The target is a eukaryotic peptidylprolyl isomerase, an enzyme that speeds rotation about the peptide bond preceding proline. Its binding site is a pocket of aromatic and aliphatic side chains, flanked by a loop rich in proline and aspartate.

Target sequence: MPIDIGISEADLEKRGYILHTTKPGAAGGVKPTEGKKIVMSYKGMLVDGTVFDQSERFETLIGVGAVIGGWDKGVMEMTVGQEGRLVCHHTHAYGADGDPTPPAIPPFATLVFDVKLLNIL

The starting design is a 92-residue minibinder: RRYEDYEGLDREVDAEELLRYIRRPPENYGPFSDERKARALARLPEENDLEGRSVTGAEFLELVFSRPEFRGNRNLERFIIAIVRAYYRELQ

Predicted complex (target, then binder):
Amino acid sequence: MPIDIGISEADLEKRGYILHTTKPGAAGGVKPTEGKKIVMSYKGMLVDGTVFDQSERFETLIGVGAVIGGWDKGVMEMTVGQEGRLVCHHTHAYGADGDPTPPAIPPFATLVFDVKLLNIL
Amino acid sequence: RRYEDYEGLDREVDAEELLRYIRRPPENYGPFSDERKARALARLPEENDLEGRSVTGAEFLELVFSRPEFRGNRNLERFIIAIVRAYYRELQ
């Protein structure tokens, strides 16, 4: 069974991404701002459920093009402690080229990330 | 398009040193785990194969991107080009 992405394909294409909150962050929590270094955990999947990558501790600058567009936009909506399912249309991911490093991300793939914002450094 | 990507990479550099620079853990290729990044970069030439060789950045990129393992992965190509450009900026 494909992963339920919780949005029509047409609406996802228009938005580029959507973040579904699965666990809220702390009330009044801090969101990352452009250029901050953040710490995340994630599990990256294709819509068919194939896990192409995962990390329990991943550091990146956010909002500056260091990661795919769906992350740059979607993760900046999160607060520390929040967990979510971030769905990225291919235009906000790896596009027509995909990424052939096994496990491969095929061309035009919508990506599903189960994510947690662990810290803002 | 391709020529613009290589603009300014004309200075000859030590190929082994450039390769070591590229193999540093990259911060701008993601989100990918360190393990996946290592698998992607394992397809670069080995340092010993380049010992003593001098190349331009453009020649190095052509050598790397001619390999079938890299063909069709423009995201990785752009990433590697950006690292080579960062190396050249440090030479300035």

All structures and binding effects described here are computed rather than measured. Each mutant is built on and compared with the baseline, the best design so far.

## Pro25His, Ala40Ile and Asn73Arg

In the starting binder, Ala40 rests against target Thr101 and Asn73 against target Pro100, while Pro25 has no lasting contact. With Pro25His, Ala40Ile and Asn73Arg, the mutant is predicted to bind better and becomes the baseline.

Ile40 and Arg73 keep those contacts, and His25 gains none. Arg73 adds a salt bridge to target Asp99, and binder Asn75 gains a backbone hydrogen bond to target Asp97. Charge pairing with the acidic loop may help, though no edit can be credited separately.

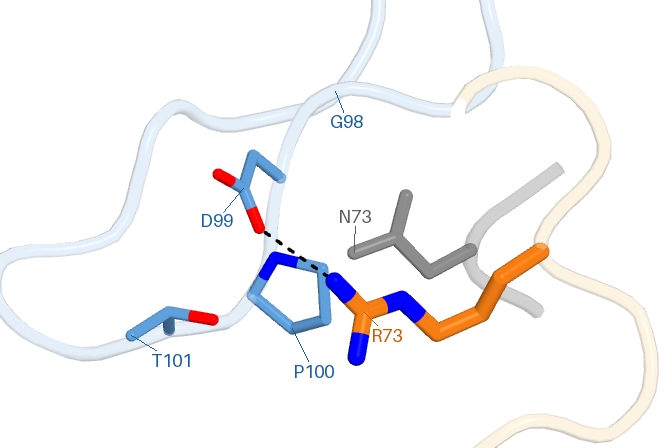
Asn73Arg beside target Asp99, Pro100 and Thr101, with the old side chain gray, the new one orange and target residues blue. Each close-up shows one of several predicted models, with close polar atoms joined by dashes; the text follows the consensus of the predictions, so the two can differ.

## Pro26Trp, Ser33Arg and Arg36Lys

Binder Pro26 has no stable partner, while Ser33 hydrogen-bonds to target Tyr42 and Asp53. Binder Arg36 forms a salt bridge with target Asp99 and hydrogen-bonds to the target backbone at Phe52, Thr101 and Pro103.

After Pro26Trp, Ser33Arg and Arg36Lys, predicted binding is far weaker, and the binder cannot be placed reliably. Lysine probably cannot reproduce arginine's spread of hydrogen bonds, and arginine may crowd the space serine occupies.

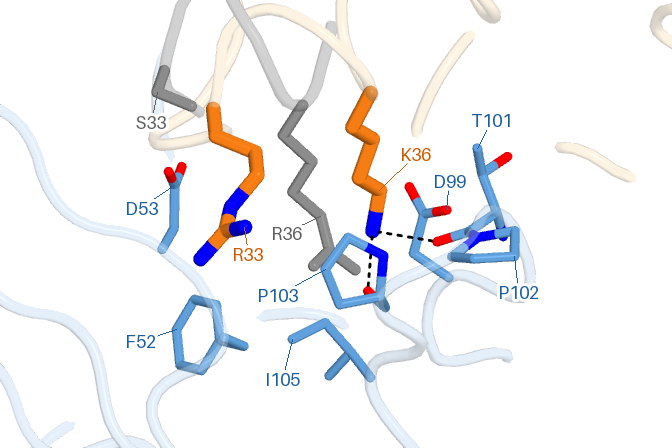
Arg36Lys and Ser33Arg near target Phe52, Asp53, Asp99 and Thr101.

## Gly30Phe, Pro31Ile and Asn75Tyr

The backbone of binder Gly30 hydrogen-bonds to target Ile68 and Tyr94. Its neighbor Pro31 sits in the pocket among target Tyr42, Phe58, Ile68, Trp71 and Phe113, while binder Asn75 bonds to target Tyr94 and Asp97.

Gly30Phe, Pro31Ile and Asn75Tyr together bring a large predicted loss. No trustworthy complex emerges, perhaps because the bulkier loop no longer fits the pocket.

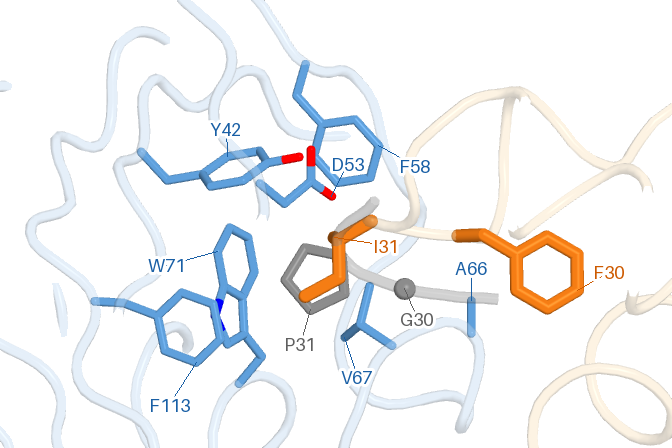
Pro31Ile and Gly30Phe with target Tyr42, Phe58, Trp71 and Phe113.

## Pro26Arg, Ile40Leu and Asn75Tyr

Here Asn75Tyr, at the binder's link to target Tyr94 and Asp97, accompanies Pro26Arg, at a position without steady contacts, and Ile40Leu, which alters the residue against target Thr101.

Predicted affinity is far lower, and the binder's position is uncertain. Losing asparagine's hydrogen bonding is a plausible cause, although the other edits may contribute.

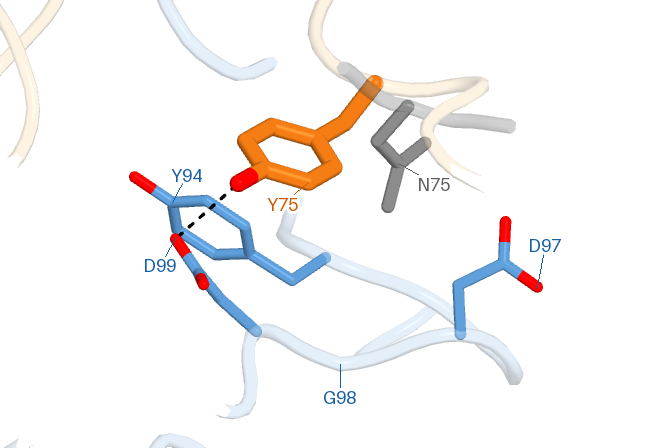
Asn75Tyr beside target Tyr94, Asp97, Gly98 and Asp99.

## Asn75Pro

Asn75Pro alone changes the helical binder residue that hydrogen-bonds to target Tyr94 and Asp97. The edit is predicted to be harmful.

Pro75 lies against Tyr94 but makes neither bond, as might be expected of a residue with no side-chain amide or backbone NH. Binder Gly30 also trades its bond to target Tyr94 for one to Ala66, and binder Phe32 loses touch with target Asp99 and Ile105.

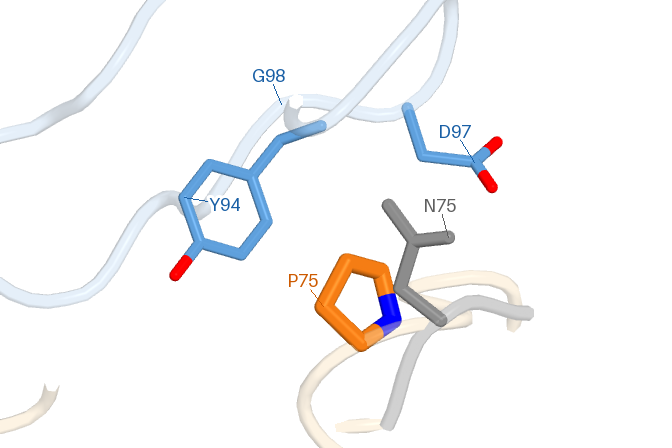
Asn75Pro with target Tyr94, Asp97 and Gly98.

## Asn28Arg, Phe70Leu and Ala82Arg

Binder Asn28 only grazes target Ala66, and Phe70 and Ala82 make no consistent contact. Asn28Arg, Phe70Leu and Ala82Arg give a predicted gain, and all are carried forward.

Arg28 still brushes Ala66, while Arg82 reaches target Gly65. Binder Arg74 and Asn75 lose backbone hydrogen bonds to target Asp97 but settle against Asp97 and Tyr94, respectively. The added packing may help, but the contacts single out no edit.

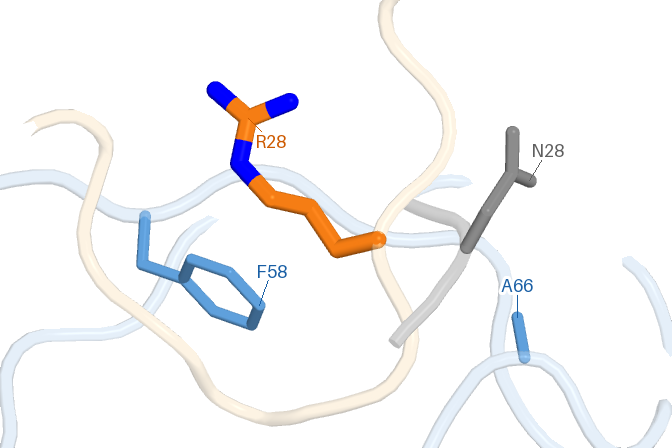
Asn28Arg near target Phe58 and Ala66.

## Asn75His

In this baseline, binder Asn75 leans on target Tyr94 and hydrogen-bonds to the backbone of Tyr94 and Gly98. The Asn75His mutant is predicted to bind worse.

His75 keeps only the packing. Binder Gly30 also loses its bonds to target Ile68 and Tyr94, and binder Phe32 parts from target Ile105. Histidine is polar, but its ring probably presents hydrogen-bonding atoms in an unsuitable geometry.

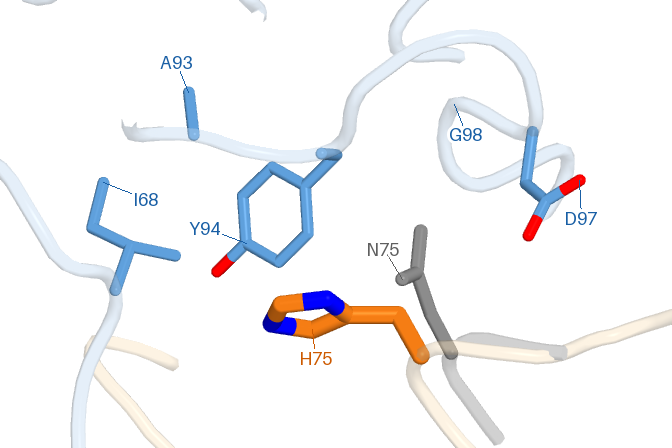
Asn75His among target Ile68, Tyr94, Asp97 and Gly98.

## Asn75Phe

Asn75Phe puts a nonpolar ring in place of the binder amide that bonds to target Tyr94 and Gly98. Predicted binding is weaker.

Phe75 touches Tyr94 without those bonds, and binder Phe32 again loses target Ile105. New links, from binder Gly30 to target Ala66 and from binder Arg78 to target Asp97, apparently do not compensate. Like proline and histidine, phenylalanine suggests that packing cannot replace asparagine's hydrogen bonds.

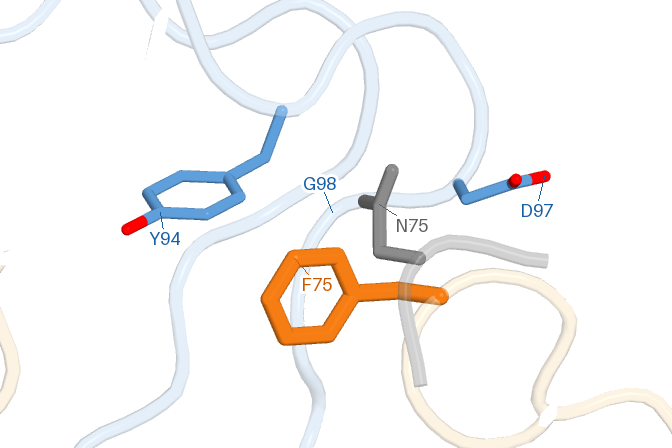
Asn75Phe next to target Tyr94, Asp97 and Gly98.

## Pro31Met, Arg36His and Arg39Leu

Binder Pro31 fills the pocket, Arg36 pairs with target Asp99, and Arg39 hydrogen-bonds to the backbone of target Pro102. Combining Pro31Met, Arg36His and Arg39Leu is predicted to be very harmful.

No dependable binding arrangement remains. Giving up both a rigid pocket residue and long hydrogen-bond donors could explain this.

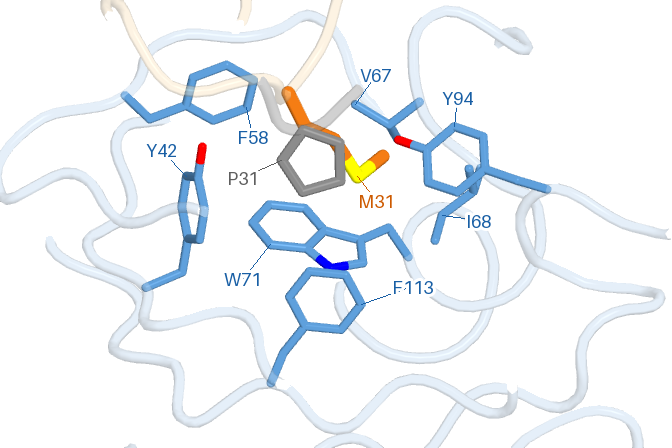
Pro31Met laid onto the baseline's pose, among target Tyr42, Phe58, Trp71 and Phe113.

## Gly30Phe, Ile40Leu and Asn75Arg

Binder Gly30 bonds to target Ile68 and Tyr94, Ile40 meets target Thr101, and Asn75 bonds to target Tyr94 and Gly98. With Gly30Phe, Ile40Leu and Asn75Arg, predicted affinity is much lower.

The complex is too uncertain to reveal new contacts. Arginine might seem suited to the acidic loop, but extra bulk here or at position 30 may disrupt close hydrogen bonds.

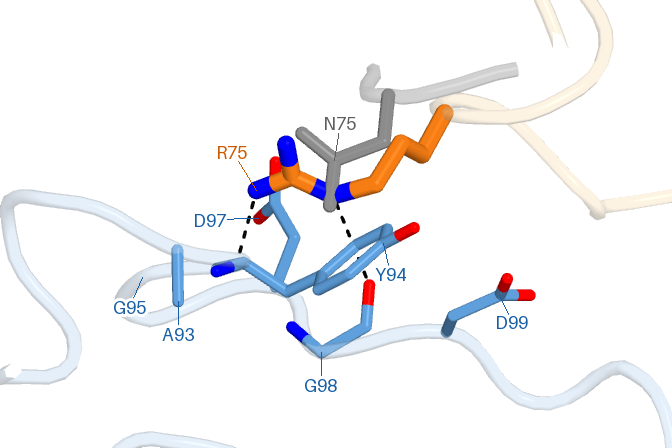
Asn75Arg beside target Tyr94, Asp97, Gly98 and Asp99.

## Arg28Asp, Gly30Leu and Arg82Leu

Binder Arg28 skims target Ala66, Arg82 rests on target Gly65, and Gly30 holds target Ile68 and Tyr94. The mutant carrying Arg28Asp, Gly30Leu and Arg82Leu is predicted to bind far worse.

It finds no convincing position on the target. Leucine may obstruct glycine's close backbone approach, and the reduced positive charge may also matter.

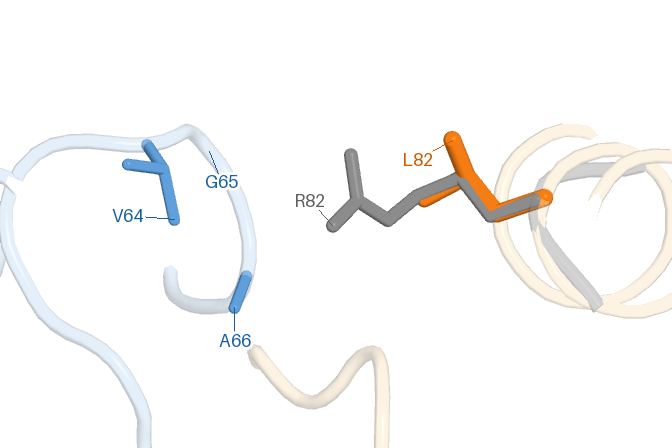
Arg82Leu overlaid on the baseline's pose, near target Val64, Gly65 and Ala66.

## Glu4Arg, Gly30Ala and Pro31Ile

Glu4Arg changes a binder residue with no regular target contact, while Gly30Ala and Pro31Ile change the hydrogen-bonded glycine and the pocket proline. The result is a large predicted loss, with no reliable placement.

Even a methyl group may be too much at position 30, or the pocket may need proline's ring. This mutant cannot separate those explanations.

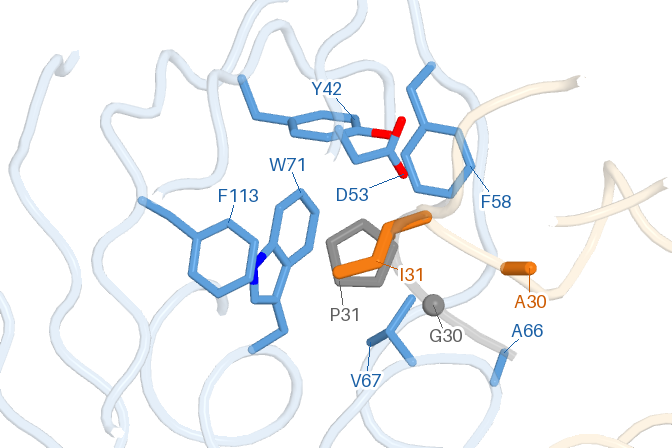
Pro31Ile and Gly30Ala with target Tyr42, Phe58, Val67 and Trp71.

## Ile83Thr

Ile83Thr puts a smaller, polar side chain at a helical binder position that has no persistent target contact. Predicted affinity is higher, and the edit joins the baseline.

Thr83 has no steady contact either, so the interface contacts do not explain the result.

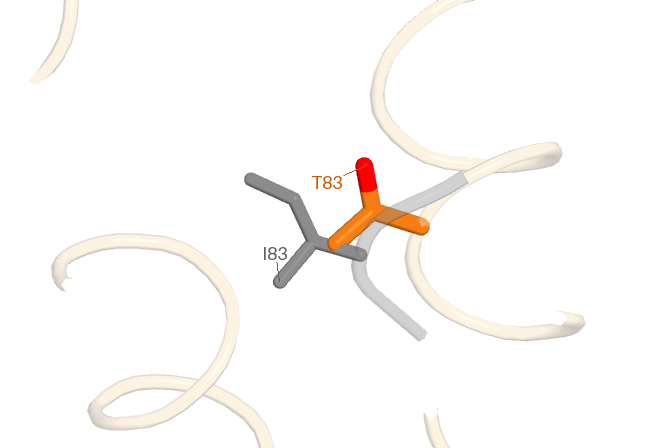
Ile83Thr, with no target residue close enough to be drawn.

## Phe32Gln, Ser33Phe and Arg36Asn

Binder Phe32 nestles against target Tyr94, Asp99 and Ile105. Ser33 bonds to target Tyr42 and Asp53, and Arg36 ties into target Asp99 and nearby backbone. Predicted binding is much weaker with Phe32Gln, Ser33Phe and Arg36Asn.

The new contacts cannot be trusted, but the edits probably sacrifice aromatic packing, hydrogen bonds and a salt bridge together.

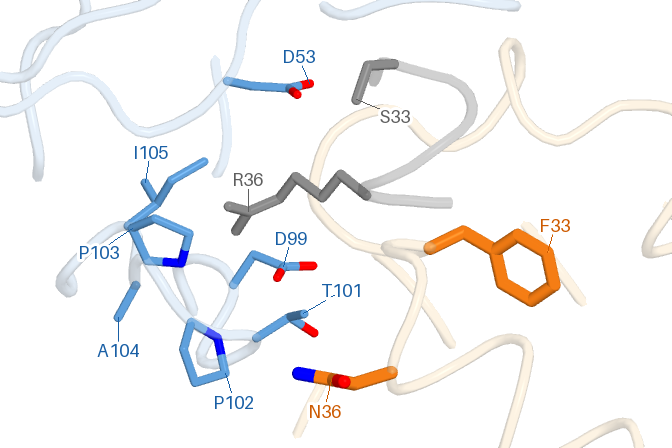
Arg36Asn and Ser33Phe laid onto the baseline's pose, near target Asp53, Asp99 and Thr101.

## Arg36Asn, Ile40Ser and Arg43Phe

Binder Arg36 and Ile40 both touch target Thr101, with Arg36 also pairing with target Asp99, while Arg43 has no stable partner. Together, Arg36Asn, Ile40Ser and Arg43Phe are predicted to be highly harmful.

The binding geometry is unresolved. The shorter side chains at 36 and 40 may fail to reach the target loop.

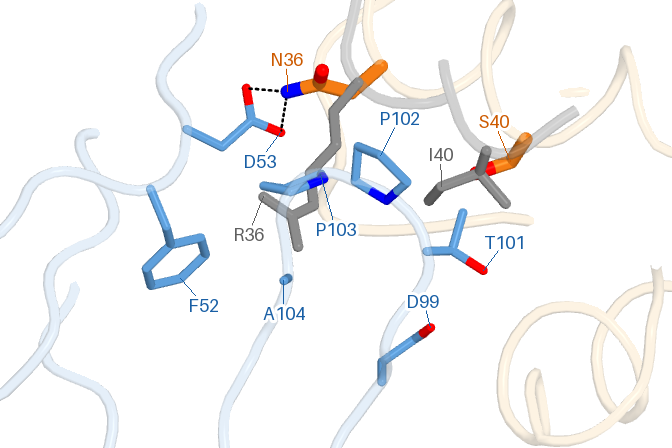
Arg36Asn and Ile40Ser with target Phe52, Asp99, Thr101 and Pro103.

## Arg73Lys

Binder Arg73 now forms a salt bridge with target Asp99, lies against Pro100 and hydrogen-bonds to Thr101. Arg73Lys keeps the positive charge. The mutant is predicted to bind far worse.

Lys73 loses those contacts and merely grazes target Asp97, to which binder Arg74 gains a backbone hydrogen bond. Charge alone seems insufficient: arginine's longer reach and flat guanidinium group probably let it engage several neighbors at once.

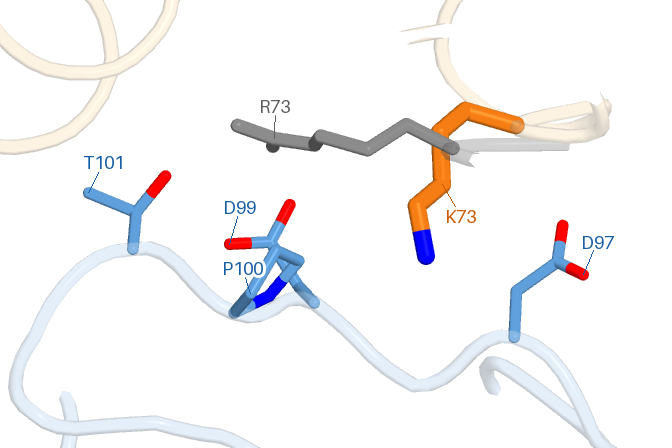
Arg73Lys near target Asp97, Asp99, Pro100 and Thr101.

## What this target wants

The best design carries Pro25His, Asn28Arg, Ala40Ile, Phe70Leu, Asn73Arg, Ala82Arg and Ile83Thr. It is predicted to bind far better than the start, with moderate confidence in the modelled interface.

Final sequence: RRYEDYEGLDREVDAEELLRYIRRHPERYGPFSDERKARILARLPEENDLEGRSVTGAEFLELVFSRPELRGRRNLERFIIRTVRAYYRELQ

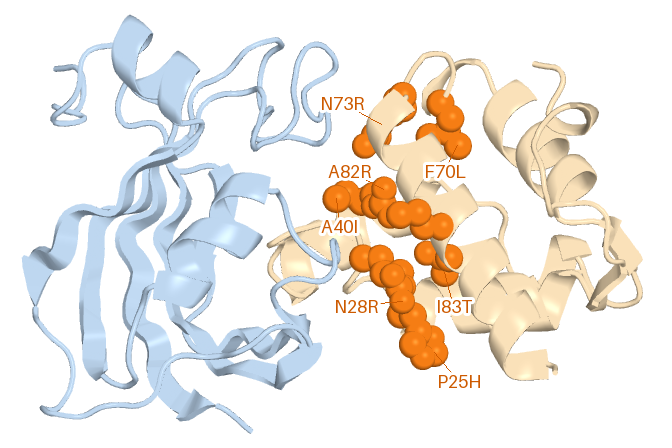
The final complex, with the target pale blue, the binder pale orange and side chains that differ from the start as orange spheres.

The predictions favor a binder loop that seats Pro31 in the hydrophobic pocket, with Gly30 allowing close backbone hydrogen bonds, aromatic Phe32 against target Tyr94, and small, polar Ser33 bonding to target Asp53. Binder Arg36 and Arg39 supply long hydrogen-bond donors, and Ile40 a nonpolar surface against target Thr101. These positions change only in combinations, so their individual importance is inferred.

Single edits give firmer evidence along the target's acidic loop, where the predictions favor arginine at binder position 73 to meet Asp99, and asparagine at 75 to bond with the target backbone. They argue against lysine at 73, rings at 75 and, less directly, added bulk at 30 or shorter side chains at 36.